# Mutations in a minibinder directed at stringent starvation protein B

The binder covered a surface of β-strands and adjoining loops on stringent starvation protein B from Alphaproteobacteria, where aromatic and aliphatic side chains lie among polar and acidic ones. All structures and outcomes described here were computed, not measured.

Target sequence: MKYNQWVEEGKIGVVRNALKSIIGEESSDSLCLYITFRTQDRDVQILPFLKAQYPQEMTISLSSDEFWNLTVTEDHFSVELSFDTQRQRIKVPFRSLVNFIDPIAEFALQFEKLEEELPQNENVIFINKFRSPSEG

Starting minibinder, 71 residues: PRAIEEIIARLENNSITPEEFEEKLEEYMEETGGLSESLRSLIEIAIKLSRRGESNEAIVFVLRVYLVYLQ

Structure prediction before any mutation:
């Protein structure tokens, strides 16, 4: 049974729907989304200097007037962002996600690394850490 | 960690100005070496929310996510 994979696919569905809902809303004052992804995943398309600057993970902002031309497919999203005053298009597969945070809605998702390596102690999934040292 | 919990408490009771908030978080990042890229970005997100004039509740939420990830 592949429950971990199915849970992760469900979380991807939430993000896909959230991103679809903001297409055409790029000027809304209430947009404030932060997405973290693994920069080393094979299908991630970002500029080489960004991979050098962020060799493991990178966080982007989808906030009012800071992104353009968002497109969403079943397996990835693409969006134009400004890096050092240069507008560049990036492509981010949903399978590369680490975190999705909407501070205004007070909502966050944490993603497990999907199946190319064992999902154990590589990158600790944040929700499954010990809650307190004093609890046994 | 305790510095972040103290800042959260001051945000929740409105006893910190945006200018104080930013200064304290910048000091925290300087004093707290070794933060991962994702942990560092959460603090930067909290500062950006304050600069945009977002609610203290949104800022507190991000700082609480930071504390969860730190553990």

Binder helix 3 lay against target Tyr34, Glu57, Thr59 and Glu66, while helix 4 covered the target from Asn99 to Gln110. Each design was made from, and compared with, the best one so far, called the template.

## L49F

Binding of the L49F design was expected to be much weaker than that of the starting template. Leu49, in helix 3, had rested against target Pro103, and the mutant could not be placed reliably. The site may lack room for an aromatic ring.

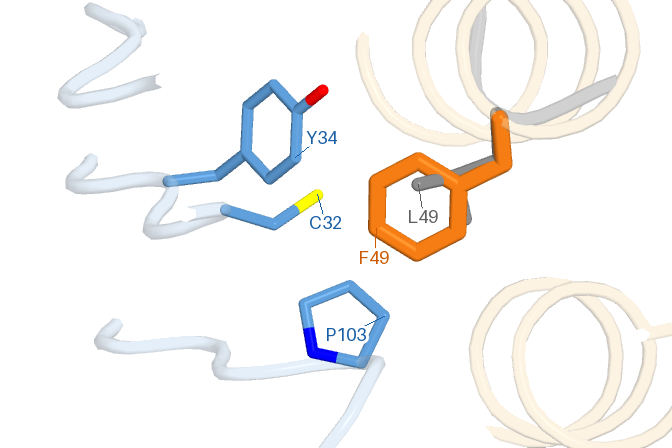
L49F laid onto the template's pose, with the old side chain gray, the new one orange and target Cys32, Tyr34 and Pro103 blue. Only one of the repeated predictions is pictured each time, with dashes for its possible hydrogen bonds; the description keeps to bonds found in a majority of the models.

## E37D/F61V

The predicted consequence of E37D/F61V was a loss in complex formation. In helix 3, the shorter Asp37 lost Glu37's hydrogen bond to the backbone of target Glu57. In helix 4, Phe61 had spanned target Pro103, Glu106, Phe107 and Ala108, whereas valine reached only Glu106. The binder shifted, and either shortening could have been responsible.

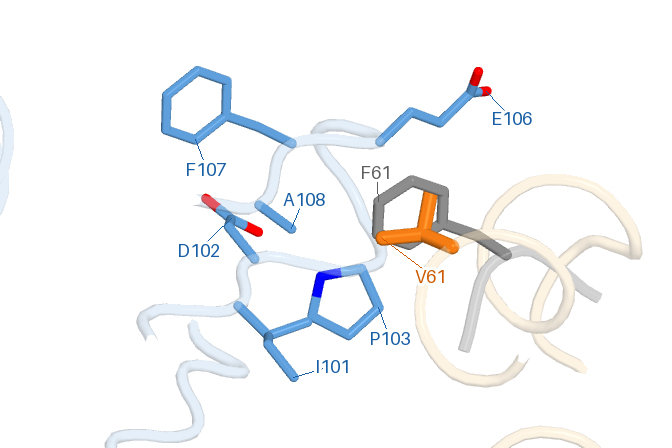
F61V beside target Pro103, Glu106, Phe107 and Ala108.

## S41D/F61M

The S41D/F61M design was expected to bind far more weakly than the template. Asp41, in helix 3, kept serine's hydrogen bond to target Thr59, while Met61 met target Ile101 but lost Phe107. The binder moved, breaking the salt bridge from its Arg52 to target Glu66. Added negative charge near acidic residues and loss of the ring were both plausible costs.

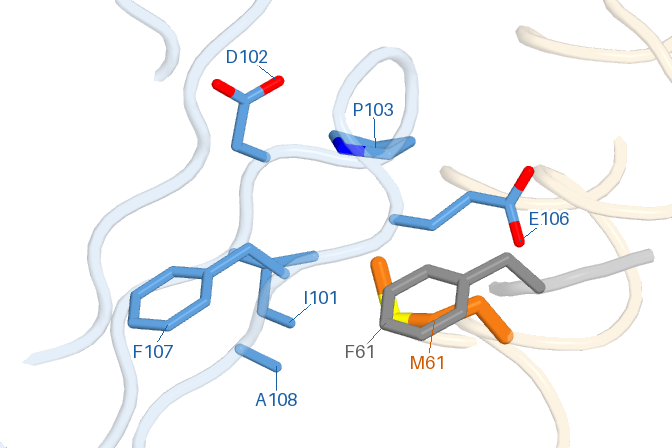
F61M with target Ile101, Pro103, Glu106 and Phe107.

## L42R

After L42R, the computed affinity was much lower. Leu42, in helix 3, had only grazed target Ile101. Arginine formed a salt bridge with target Glu57, but the binder shifted, losing the hydrogen bonds from its Glu37 and Ser38 to that residue, along with its Arg52 bridge. The new ion pair apparently displaced more than it supplied.

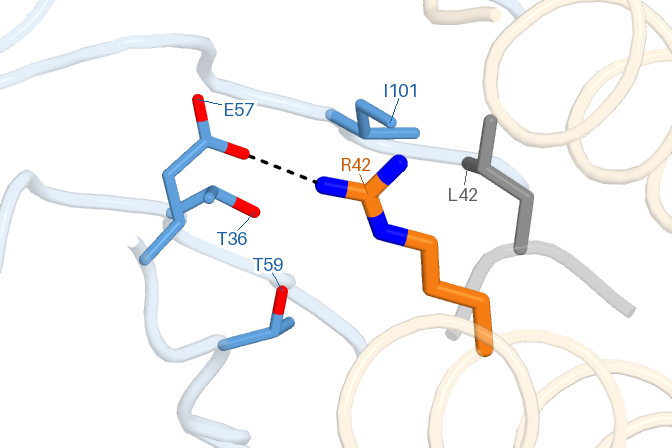
L42R among target Thr36, Glu57, Thr59 and Ile101.

## E37F/K48W

The E37F/K48W design was predicted to bind much more weakly than the template. Glu37's hydrogen bond was lost, as was the salt bridge from Lys48, also in helix 3, to target Glu66. Neither aromatic replacement found a lasting partner in the shifted complex.

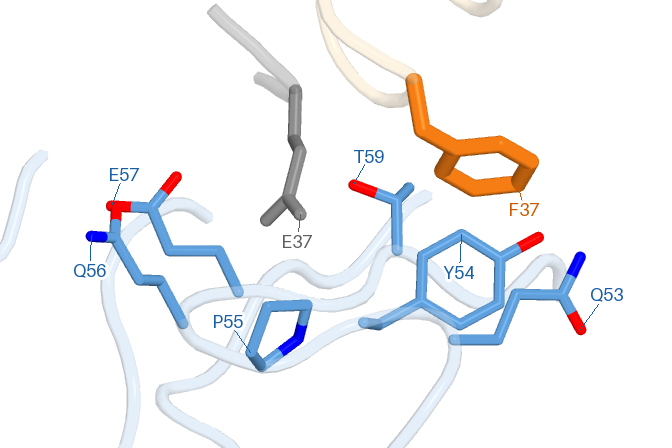
E37F near target Tyr54, Glu57 and Thr59.

## F61Y/Q71I

Judged against the template, the modelled hold of F61Y/Q71I was far looser. No dependable arrangement of the complex emerged. Since the binder's terminal Gln71 had made no stable contact, a hydroxyl added to the closely packed Phe61 seemed the likelier cause, although the mutations were not separated.

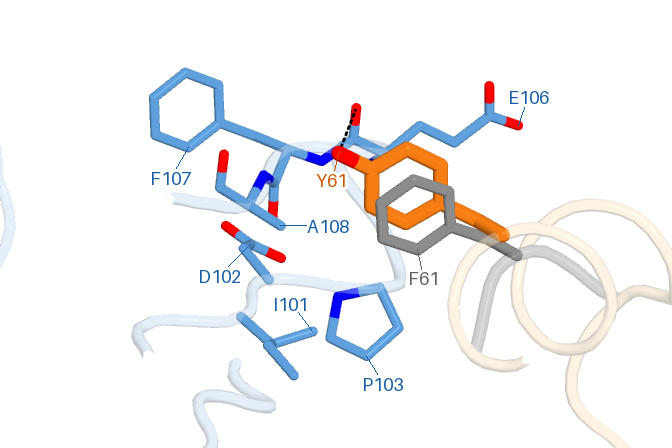
F61Y with target Pro103, Glu106, Phe107 and Ala108.

## R52Q

For R52Q, binding was expected to be about on par with the template's, and the mutation was not retained. In helix 3, Gln52 gave up the bridge to target Glu66 and merely brushed Cys32 and Tyr34, while binder Val65 gained contact with target Phe126. The bridge was probably dispensable, or its loss was offset.

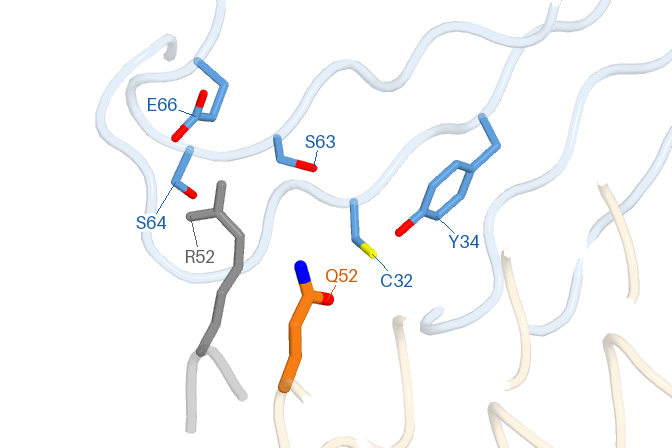
R52Q near target Cys32, Tyr34 and Glu66.

## K48L

K48L brought a predicted loss in complex formation. Leucine could not replace lysine's ion pair with target Glu66 and scarcely reached Tyr34. As the binder shifted, its Leu42 and Val65 met target Ile101 and Ala108, respectively, apparently without compensating.

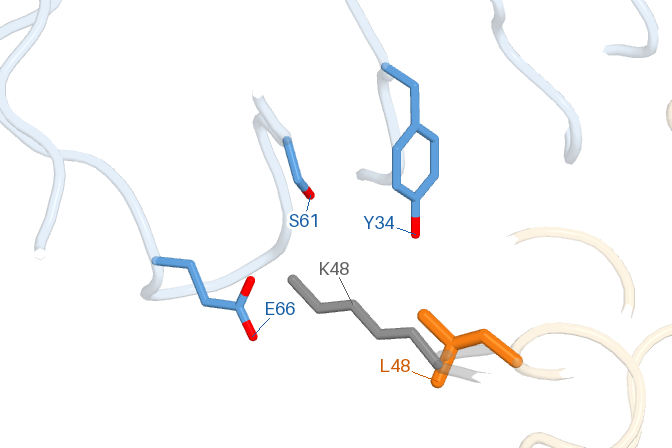
K48L beside target Tyr34, Ser61 and Glu66.

## E37F/E57R

The E37F/E57R design was expected to bind more tightly, and it became the template. Where Glu37 had touched target Tyr54 and hydrogen-bonded to the target backbone, Phe37 lay across target Thr36, Glu57, Met58 and Thr59. In helix 4, the binder's own Glu57 had hardly reached target Glu106, whereas Arg57 packed against it and formed a salt bridge. Covering the strands with a ring and replacing a like charge with an opposite one could both have helped, but their shares were unresolved.

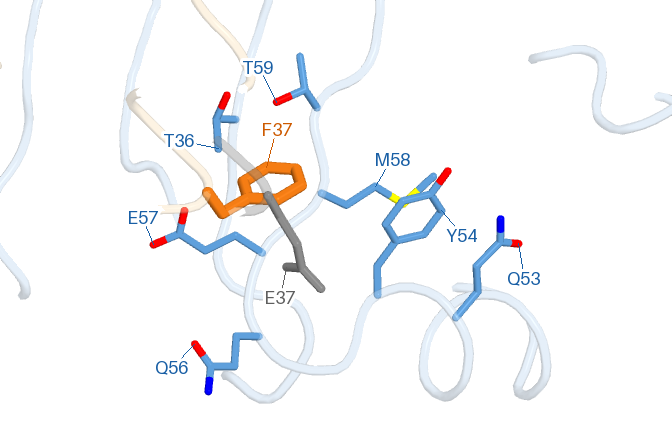
E37F with target Thr36, Tyr54, Glu57, Met58 and Thr59.

## L42A/K48L

After L42A/K48L, predicted affinity fell far below the new template's. Ala42 lost leucine's light contact with target Ile101. Lys48 had in this template leaned on target Tyr34, which Leu48 only skimmed. Several contacts elsewhere rearranged, and binder Ser38 lost its hydrogen bond to target Glu57, suggesting a disturbance beyond the mutated sites.

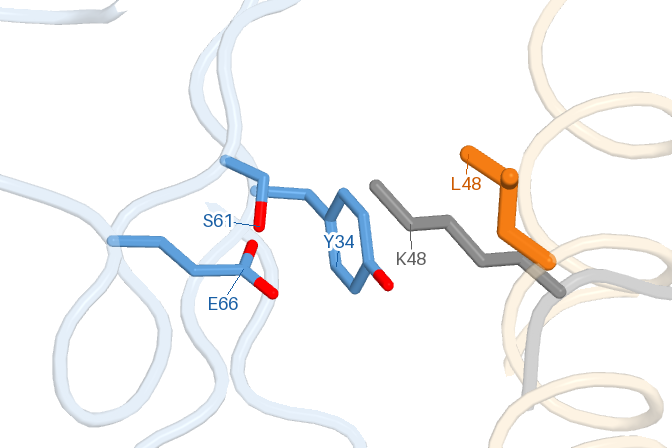
K48L near target Tyr34, Ser61 and Glu66.

## L49F/A58V

The L49F/A58V design was computed to bind much more weakly than the template. Binder Leu49 had contacted target Tyr34 and Pro103, and Ala58, in helix 4, had met the same proline. Enlarging both left no credible placement, perhaps through crowding. Because L49F alone had done likewise, the effect of valine remained unknown.

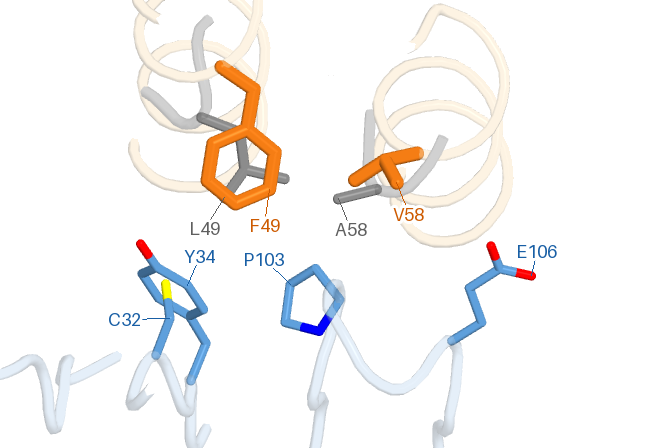
L49F/A58V with target Cys32, Tyr34, Pro103 and Glu106.

## I45Q

Relative to the template, I45Q had a looser predicted hold on the target. Gln45, in helix 3, still lay against target Tyr34, but binder Phe37 lost contact with target Thr36. A polar amide probably suited the tyrosine ring less well than isoleucine's branched hydrocarbon.

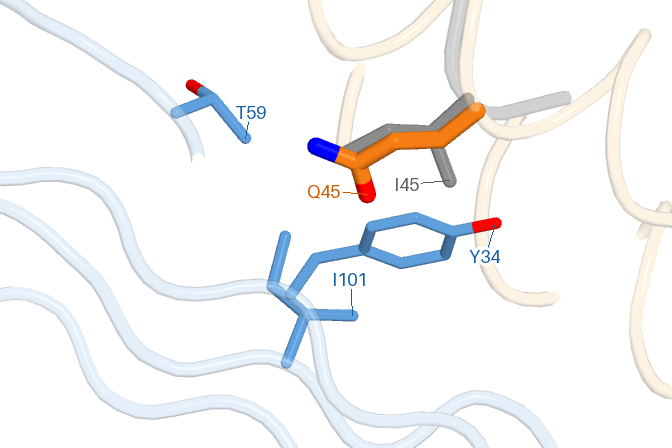
I45Q beside target Tyr34, Thr59 and Ile101.

## F37G/F61K

Binding of F37G/F61K was expected to be far weaker than the template's. Both binder rings had covered broad patches of the target, and without them the complex could not be modelled with confidence. Glycine may also have destabilized helix 3, while lysine brought charge to a largely nonpolar site.

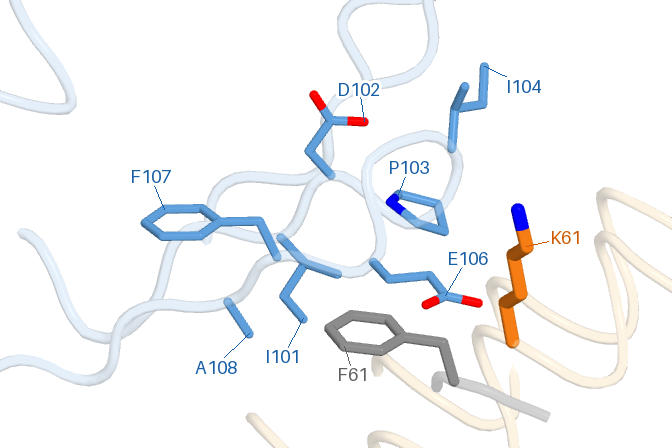
F61K among target Ile101, Pro103, Glu106 and Phe107.

## F37L

For F37L, the computed consequence was a loss in complex formation. Leu37 touched target Gln56 instead of the strand patch covered by phenylalanine, and binder Ser41 lost its hydrogen bond to target Thr59. Hydrophobicity alone thus seemed insufficient, and the ring's flat shape probably mattered in this template.

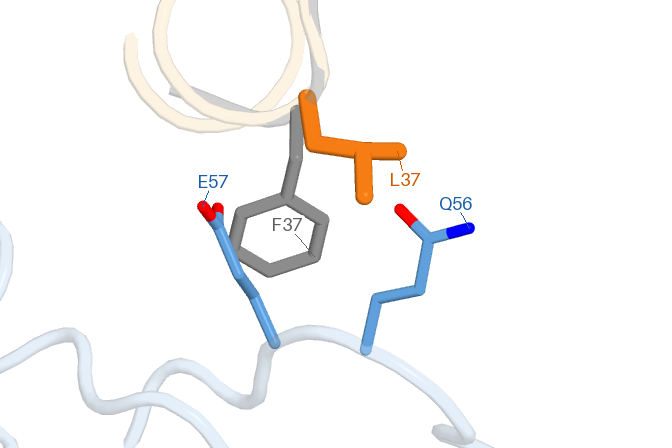
F37L near target Gln56 and Glu57, with the old binder laid onto the new pose.

## R52H/V62I

The R52H/V62I design was expected to bind more weakly than the template. His52 lost the bridge to target Glu66 and found no stable substitute, while Ile62, in helix 4, kept valine's contact with target Pro103. The earlier tolerance of R52Q hinted that extra bulk beside the proline was the cost, although histidine could not be excluded.

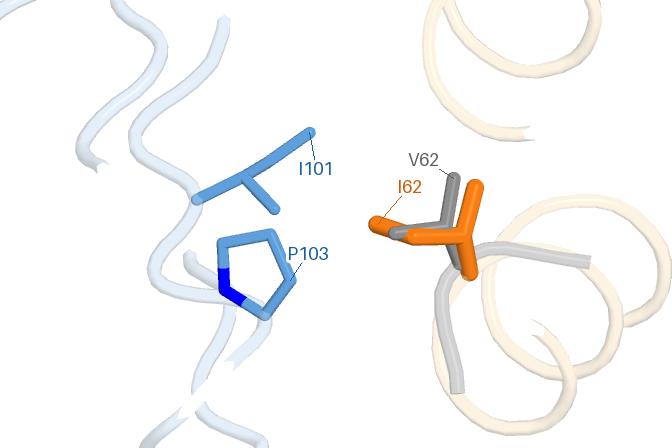
V62I beside target Ile101 and Pro103.

## K48Y/Y69S

After K48Y/Y69S, the modelled affinity was much lower. Tyr48 preserved packing against target Tyr34, and Ser69, in helix 4, replaced tyrosine's packing against target Gln110 with a hydrogen bond. Binder Phe37 lost target Thr36 and Met58, and binder Ser38 released target Glu57. Either mutation might have caused this wider loosening.

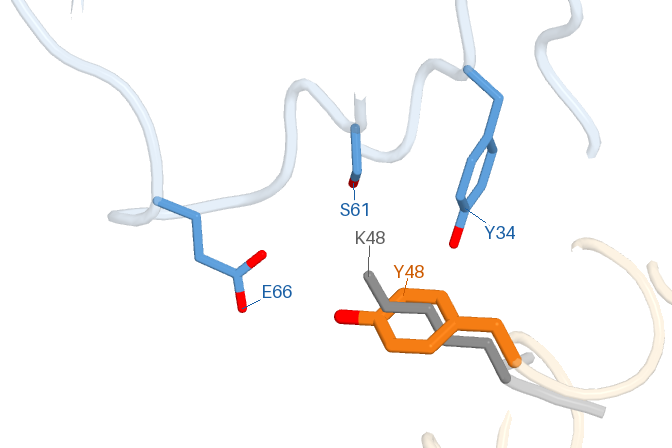
K48Y with target Tyr34, Ser61 and Glu66.

## Y69W

The Y69W design was predicted to bind more strongly and became the template. Tyr69 had packed only against target Gln110 in the preceding template, whereas tryptophan also reached Asn99, Ile101, Ala108 and Leu109. Binder Ser38 gained a hydrogen bond to target Asn99. The larger indole probably covered strand surface that tyrosine had left open.

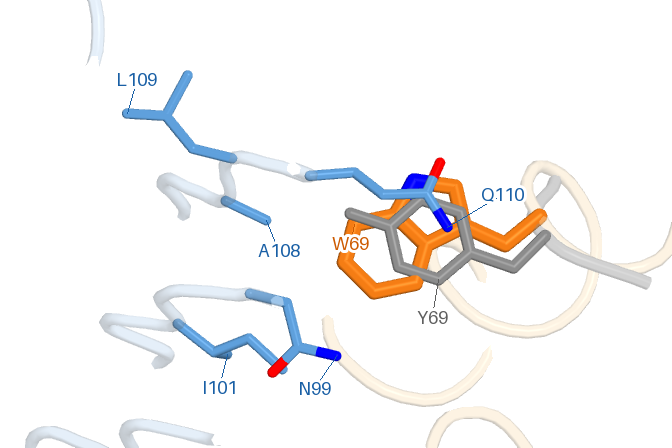
Y69W among target Asn99, Ile101, Ala108, Leu109 and Gln110.

## E54R

Judged against this template, the predicted hold of E54R was neither appreciably firmer nor looser, so the template stayed. In a binder loop, Glu54 had grazed target Ile104, while Arg54 contacted target Cys32 and hydrogen-bonded to the backbone of Asp29. Binder Arg52 also gained a hydrogen bond to target Ser63. These contacts did not explain the unchanged outcome.

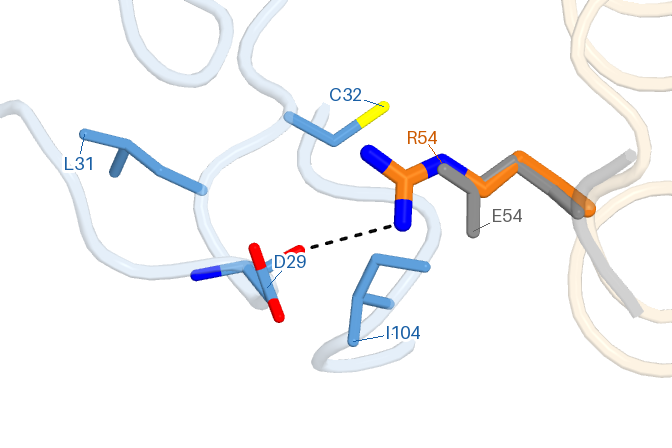
E54R near target Asp29, Leu31, Cys32 and Ile104.

## E37F/E57R/Y69W and the preferences of the target

The best design overall carried E37F/E57R/Y69W and was predicted to bind far more strongly than the starting minibinder.

Final sequence: PRAIEEIIARLENNSITPEEFEEKLEEYMEETGGLSFSLRSLIEIAIKLSRRGESNRAIVFVLRVYLVWLQ

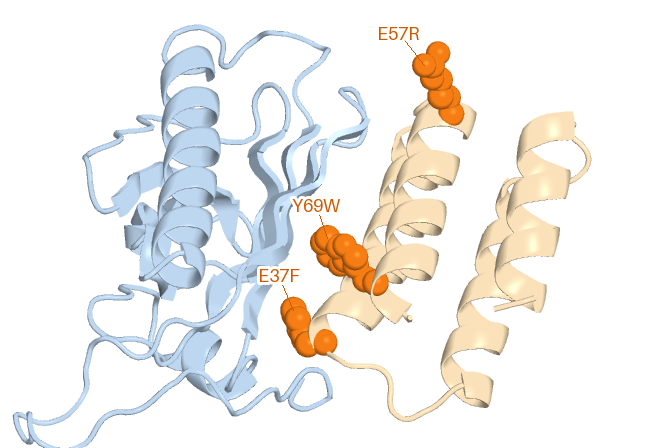
The final complex, with the target pale blue, the binder pale orange and the E37F/E57R/Y69W side chains as orange spheres.

The predictions favored aromatic side chains at three binder positions: Phe37 over target Thr36, Glu57 and Met58, Phe61 against target Pro103 and Glu106 to Ala108, and Trp69 across the strands bearing target Asn99 and Gln110. Between them, they favored the compact aliphatic Ile45, Leu49, Ala58 and Val62 around target Tyr34 and Pro103, with binder Leu42 beside target Ile101. Among polar binder residues, the preferred design kept Ser38 and Ser41 for hydrogen bonds, retained Lys48, and set Arg57 opposite target Glu106, whereas the Arg52 bridge appeared less important.

The predictions disfavored designs that added bulk around target Pro103, replaced binder Phe61 or Lys48, or put a charged or polar side chain at binder position 42 or 45. A new hydrogen bond or salt bridge was no guarantee of stronger predicted binding, especially when existing contacts were displaced.